A flat patch of β-strand makes an awkward target. Here the exposed strands offer apolar side chains and a tyrosine for a binder to cover, and backbone groups to pair with, but lysines, arginines and acids of both signs crowd the same surface. A binder must bury grease without stranding charge, and place its own charges opposite the right partners. The target is a bacterial toxin of the RelE/StbE family, an mRNA interferase from a type II toxin-antitoxin system. The binder is a nanobody, numbered sequentially along the chain shown rather than by an antibody scheme. Every structure and every verdict on binding below came from computation, not from an experiment.

Target sequence: MVLYKTPSFIRAAKQLIKKNPYISNDFKNTLEKLAEDPFDAQLKTHKLKGRLFGSYACSVNYEIRIIFQLIKDDDKREKIILFEGIGTHDNVY

Starting nanobody: QVQLQESGGGLVMTGGSLRLSCAVSGRTSSNRAVAWFRQAPGKEREFVSGMFVRVGYPYSADSVKDRFTISRDKTKNTVYLQMNSLKPEDTAVYYCAALSGTDIDGGEEPEEYNYWGQGTQVTVSS

The two are predicted to dock like this:
Amino acid sequence: MVLYKTPSFIRAAKQLIKKNPYISNDFKNTLEKLAEDPFDAQLKTHKLKGRLFGSYACSVNYEIRIIFQLIKDDDKREKIILFEGIGTHDNVY
Amino acid sequence: QVQLQESGGGLVMTGGSLRLSCAVSGRTSSNRAVAWFRQAPGKEREFVSGMFVRVGYPYSADSVKDRFTISRDKTKNTVYLQMNSLKPEDTAVYYCAALSGTDIDGGEEPEEYNYWGQGTQVTVSS
């Protein structure tokens, strides 16, 4: 899987880790698992509804979520994870 | 090599609209993103709107996301910036830029982009 990150995701991730340095390893491990298999059971990946329809959420830990889409590029050669957001449940949904 | 050519700039009244075009040529198959930046006199180049061109996914600066829309025409290798409800503070030279190679993070910093156009002037009068 190829990882695409929006500027807003990058900013949110940097701010979150700055405020909570202890999640740095969990965040890194989550990205590695997503790149291998976005549906790994430890990620608890699920489809979103409503205004986030078409996106997925996974768990970094018990409170922190990553919002992403699964996309193929124009010629269908690459499988892409596009990161849209990160934060606590109240901040991302 | 990738070459970029902007067009569609000009003079417009406050509240008006313009559509900028960025024609992309050369070895375009490795392009990951195309973005618009702008530079007003005496200011730094600032990010406006970008697109992950291989998937058609847009991302925009908060200050313009309600008024500006980025789009593409894959058959023409062209990226567009539709600018609506224009204000005098939108006056600037608008540049398109391309990110090629293996870097796949959407960036808002000019240093993250490999190729640049010459720019097109947009002037919004009151």

In the starting model, F52 of CDR2 covered the target's Y4, K5, T6 and L82. Nearby, Y57 lay against L82 and E84, and Y59 against P7. R32 in CDR1 formed a salt bridge with E78, and R54 in CDR2 formed one with D73. From CDR3, I104 sat on V2, L3 and Y4, D105 paired with K5, and E108 paired with R11. This design was the first running best, and each mutant was compared with whichever design held that place at the time.

The first mutation was R54N, in CDR2. Against the running best, its predicted binding was a tie, so the starting design stayed in place. R54 had made a salt bridge with the target's D73 and a backbone hydrogen bond with D74. N54 instead hydrogen-bonded to Y4 and D73 and rested on Y4. Those polar contacts may have made up for the lost charge pairing.

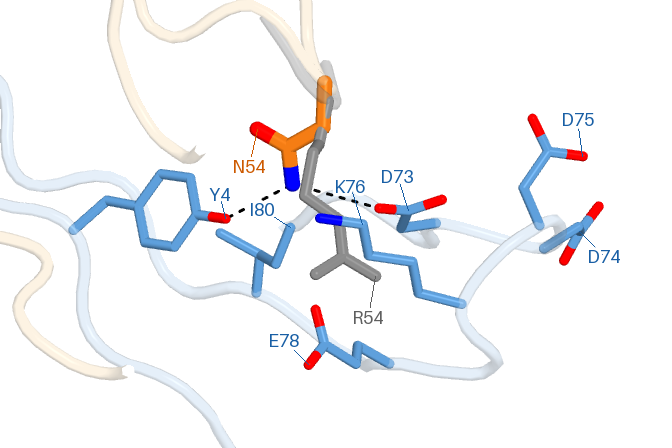
R54N, with the old side chain in gray, the new one in orange and target residues including Y4, D73 and E78 in blue. These views use one predicted model apiece and draw its polar contacts as dashes; the text follows the consensus of the predictions, so the two can differ.

The same position was then changed by R54K. With this mutation, binding to the target was expected to stay level with the running best, which was again kept. K54 retained the positive charge but made only faint contact with Y4 and D73, in place of arginine's salt bridge. The contacts alone would suggest a loss, so they do not explain the tie.

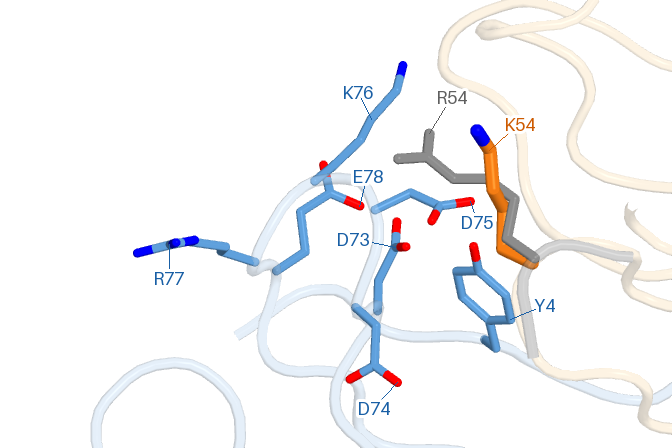
R54K, shown with target residues including Y4, D73, K76 and E78.

Next came R32P, in CDR1. The mutant was predicted to gain affinity for the target, and it became the running best, so P32 was carried forward. R32 had hydrogen-bonded to Y4 and paired with E78, whereas P32 had no lasting contact with the target. R54 took over the salt bridge with E78 and also settled against D73 and I80. One arginine may serve this acidic spot better than two competing for it.

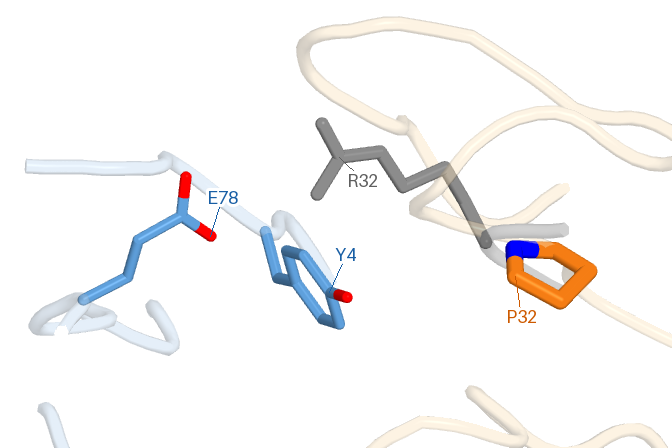
R32P, shown with target residues Y4 and E78.

F52Y changed the aromatic residue at the heart of CDR2. This mutant was predicted to be a much worse binder than the running best, and it was dropped. F52 had covered Y4, K5, T6 and L82. The model gave no placement of Y52 reliable enough to read contacts from, so the cause is open. The only chemical difference is an added hydroxyl, which may sit poorly where phenylalanine was wholly apolar.

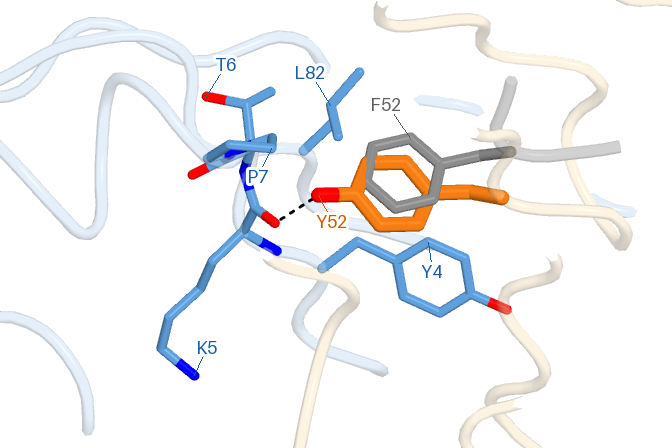
F52Y, shown with target residues Y4, K5, T6, P7 and L82.

At the same position, F52L was tried. If it were engineered into the binder, the target was expected to find it a much looser partner, and the running best stayed. L52 kept its contact with Y4 but lost those with K5, T6 and L82. Y57 also let go of E84, and I104 came away from Y4, while R54 moved onto Y4. Leucine is apolar too, but it is smaller and has no ring, and probably covers too little of this patch.

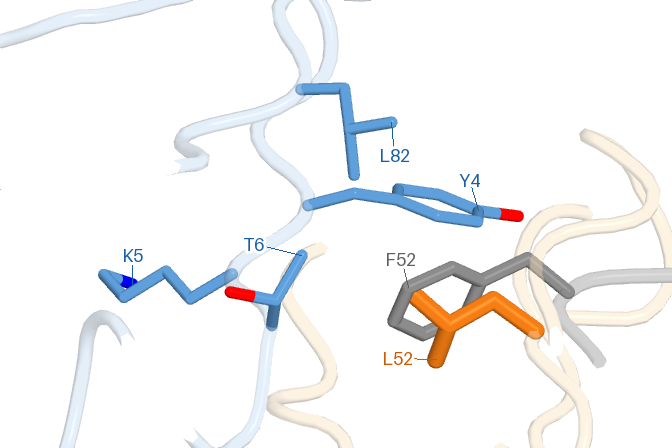
F52L, shown with target residues Y4, K5, T6 and L82.

Y59E, at the far end of CDR2, followed. The binder bearing it was predicted to engage the target far less tightly than the running best, so Y59 remained. The tyrosine had rested on P7. E59 touched both P7 and S8, and hydrogen-bonded to S8 through its side chain and backbone. On paper that is a richer set of contacts, so they do not account for the drop. An aromatic ring may simply suit proline better than a charged group does.

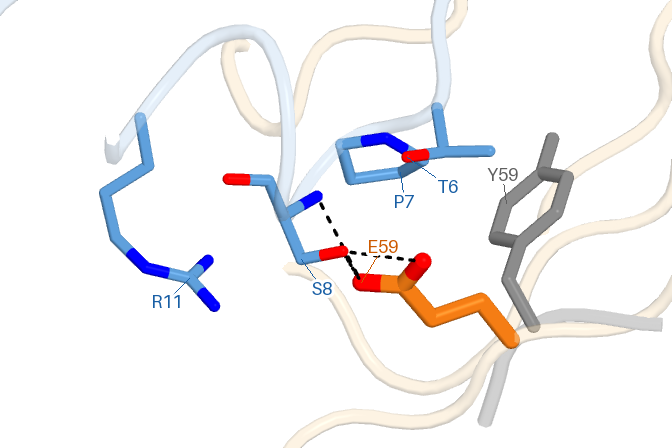
Y59E, shown with target residues T6, P7, S8 and R11.

In CDR3, the mutation was G106L. Against the running best, the predicted advantage went to the mutant, and L106 was carried forward alongside P32. G106 had paired backbone to backbone with the target's K5. L106 kept that pairing and added a side chain that lay against P7. Y59 also reached T6 and S8, with a hydrogen bond to the backbone of S8, while Y57 gave up its contacts with T6 and E84, though not its hydrogen bond to E84. The gain probably owes something to apolar leucine meeting proline where glycine had offered no side chain.

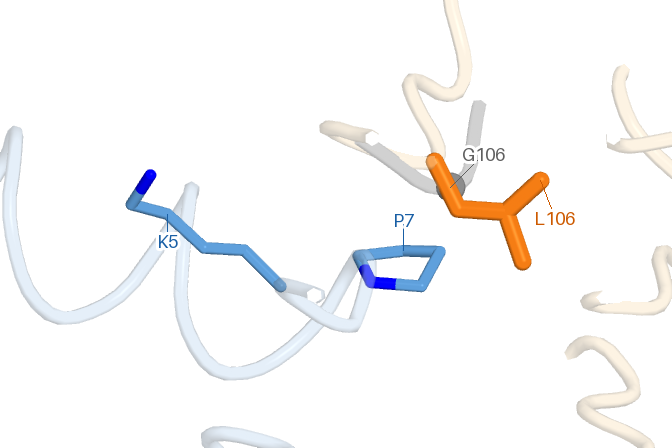
G106L, shown with target residues K5 and P7.

Y57R took CDR2 from aromatic to positively charged. Once this mutation was considered, binding was expected to decrease relative to the running best, which was retained. Y57 had lain on L82 and hydrogen-bonded to E84. R57 stayed on L82 but hydrogen-bonded to Q69 instead, and made no salt bridge with E84. Elsewhere, S30 lost a backbone hydrogen bond to K76, R54 lost contact with E78, and V55 with I71, while E112 gained a salt bridge with K14. The arginine's charge seems to have gone unmatched.

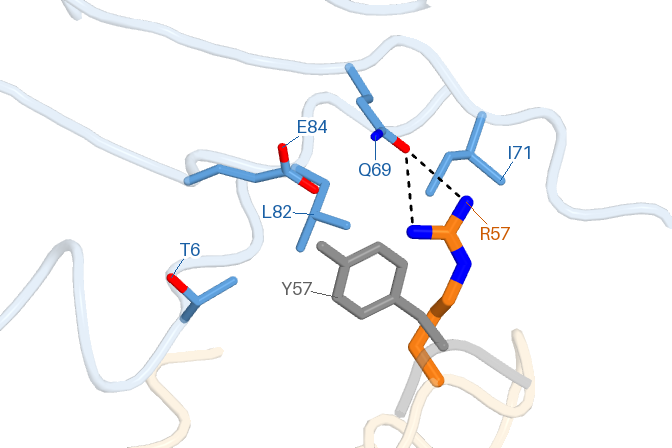
Y57R in the design carrying P32 and L106, shown with target residues T6, Q69, I71, L82 and E84.

Back at the center of CDR2, the mutation was F52M. The mutant was predicted to lose a great deal of affinity for the target, and F52 was kept. The phenylalanine still covered Y4, K5, T6 and L82, but M52 had no dependable modelled placement. Methionine is apolar but not aromatic, so hydrophobicity alone may not be enough here.

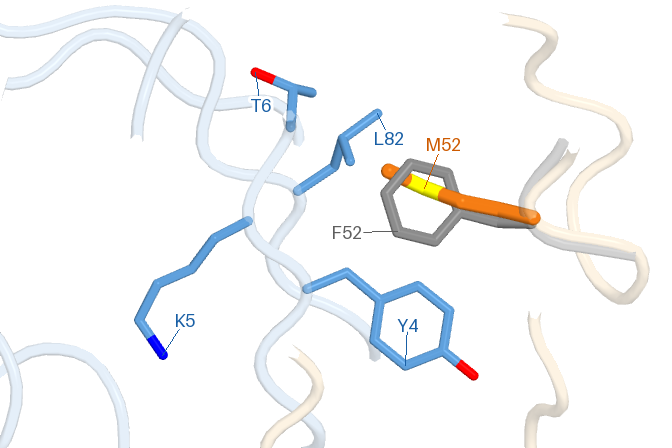
F52M, shown with target residues Y4, K5, T6 and L82.

F52P put proline at the same spot. Regarding the target, this mutant was predicted to be a much worse binder than the running best, and it was set aside. Again the model offered no trustworthy placement, so there are no new contacts to compare. Proline is smaller than phenylalanine and lacks the aromatic ring, which may leave the patch poorly covered.

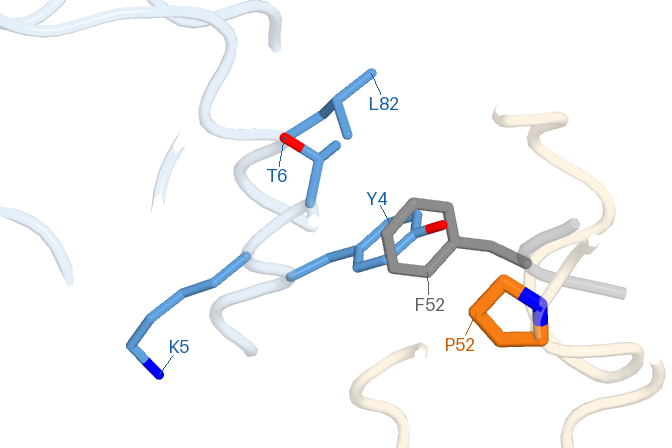
F52P, shown with target residues Y4, K5, T6 and L82.

N31R moved the test to CDR1, beside P32. With it engineered in, the target was expected to find the binder a much looser partner, so N31 stayed. N31 had hydrogen-bonded to Y4 and rested on it. R31 touched V2 and Y4 and made a salt bridge with E78, but R54 lost its contact with E78, S30 its backbone hydrogen bond to K76, and Y59 its hydrogen bond to the backbone of S8. As with R32, a second arginine near E78 may crowd the first.

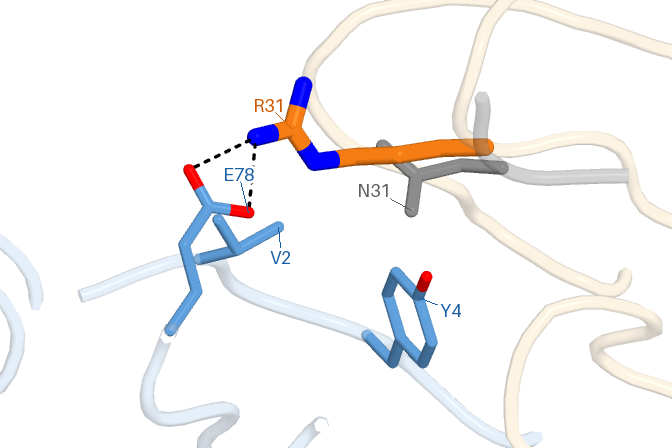
N31R, shown with target residues V2, Y4 and E78.

V55I, in CDR2, was a small change: one extra carbon. The binder bearing it was predicted to engage the target less tightly than the running best, and V55 was kept. Valine and isoleucine alike lay against Y4 and I71. The losses were elsewhere, in the S30 backbone hydrogen bond to K76 and the Y59 hydrogen bond to the backbone of S8. The added bulk may be slightly too much for the space.

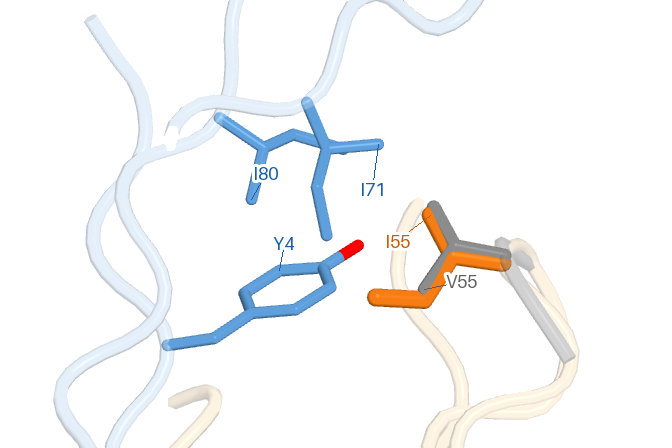
V55I, shown with target residues Y4, I71 and I80.

T102R came next, early in CDR3. Against the running best, the predicted advantage lay with the mutant, so R102 joined P32 and L106. T102 had made only slight contact with V2. R102 lay firmly against V2 and hydrogen-bonded to the backbone of M1, at the cost of N31's hydrogen bond to Y4. A longer, polar side chain probably helps by reaching a backbone group that threonine left alone.

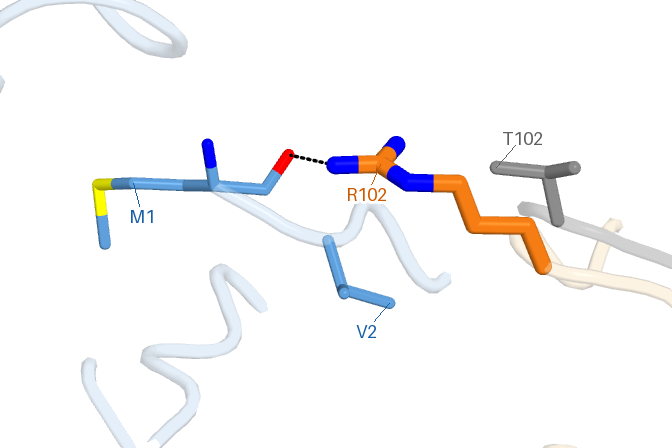
T102R, shown with target residues M1 and V2.

With R102 in place, Y57R was tried again. This time binding was expected to stay level with the running best, which was not replaced. R57 again traded the hydrogen bond to E84 for one to Q69, but now it touched I71 as well as L82. N31 regained its hydrogen bond to Y4, while Y59 lost its bond to the backbone of S8 and D105 its contact with I10. The extra apolar contact may have offset the losses.

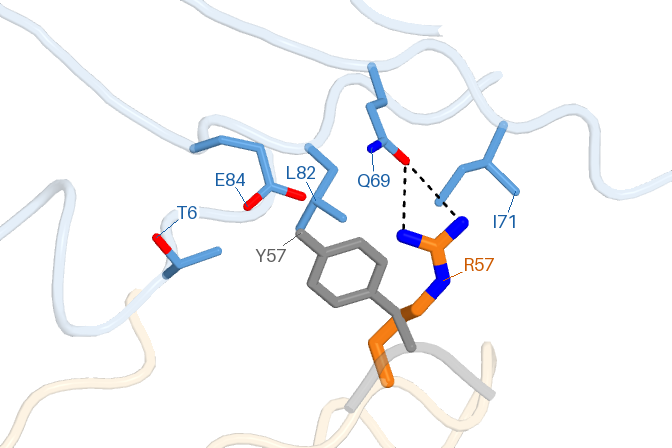
Y57R in the design that also carries R102, shown with target residues T6, Q69, I71, L82 and E84.

E108D, late in CDR3, kept the charge but shortened the side chain. The mutant was predicted to lose affinity for the target, and E108 was retained. Both acids touched P7 and made a salt bridge with R11, but only the glutamate also lay alongside R11. The shorter aspartate probably gives up some of that contact.

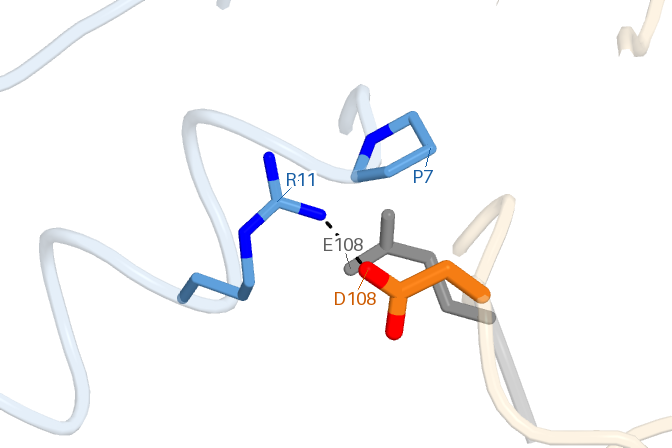
E108D, shown with target residues P7 and R11.

R102Y revisited the arginine accepted earlier. The mutant was predicted to be a much worse binder than the running best, so R102 stayed. Y102 still rested on V2 but lost the hydrogen bond to the backbone of M1. An aromatic ring on V2 apparently does not replace that polar contact.

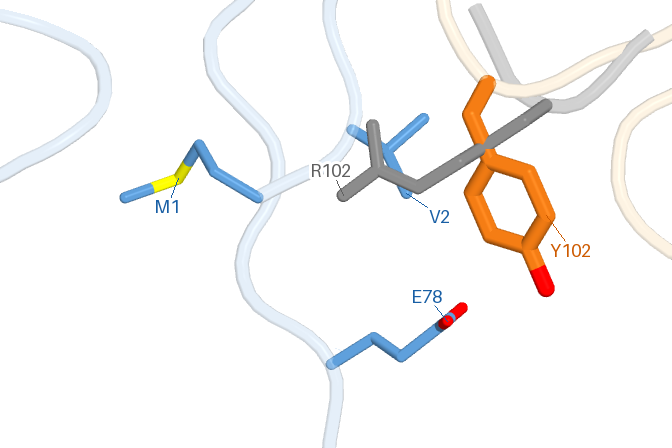
R102Y, shown with target residues M1, V2 and E78.

F52V returned to CDR2. If it were built into the binder, the target was expected to find it a much looser partner, and F52 was kept. V52 held on to Y4 but lost K5, T6 and L82. Y57 lost its hydrogen bond to E84, and a new salt bridge between R102 and E78 did not rescue the mutant. Valine is probably too small to span the patch.

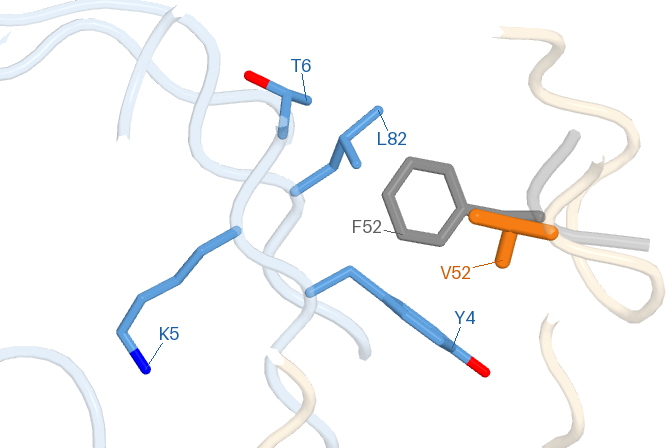
F52V, shown with target residues Y4, K5, T6 and L82.

E108G removed the side chain altogether. The binder bearing it was predicted to engage the target far less tightly than the running best, which held its place. G108 lost P7 and the salt bridge with R11. New salt bridges from R102 to E78 and D103 to K5 did not compensate, probably because R11 was left without its acidic partner.

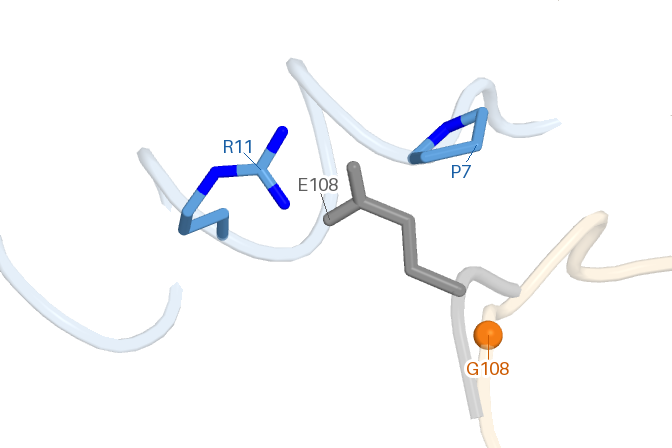
E108G, shown with target residues P7 and R11.

The best design overall was therefore the start plus R32P, G106L and T102R, and it was predicted to bind far better than the start.

Final nanobody: QVQLQESGGGLVMTGGSLRLSCAVSGRTSSNPAVAWFRQAPGKEREFVSGMFVRVGYPYSADSVKDRFTISRDKTKNTVYLQMNSLKPEDTAVYYCAALSGRDIDLGEEPEEYNYWGQGTQVTVSS

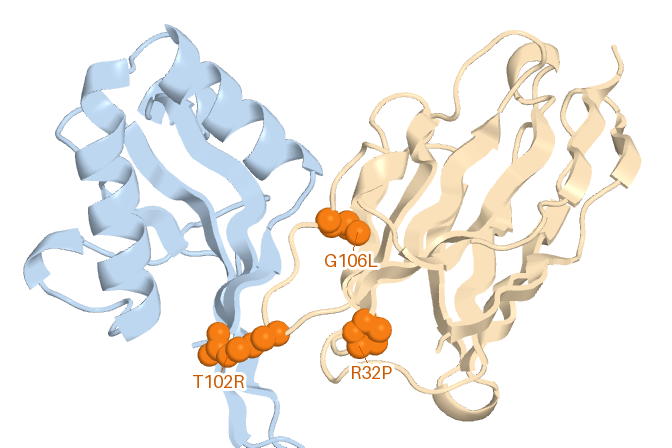
The whole final complex, with the target in pale blue, the binder in pale orange and the side chains that differ from the start as orange spheres.

What the predictions favor at this site begins with phenylalanine at binder position 52, lying over the target's Y4, K5, T6 and L82. Tyrosine, leucine, methionine, proline and valine all fared far worse there. At 108, they favor an acid of glutamate's length facing R11: aspartate was worse and glycine far worse. At 106, an apolar leucine against P7 beat glycine, and at 102 an arginine reaching the backbone of M1 beat both threonine and tyrosine.

Around these, valine is favored over isoleucine at 55, and tyrosine over glutamate at 59. Position 57 is less certain, since arginine in place of tyrosine was worse in one background and level in another. In CDR1, extra positive charge near E78 is best avoided: proline beat arginine at 32, and asparagine beat it at 31. R54 serves E78 and D73 in the final model, but its replacements tied only while R32 was still present, so its present worth is untested. I104 and D105, on Y4 and K5, were never varied; keeping them is the cautious choice, not a demonstrated need.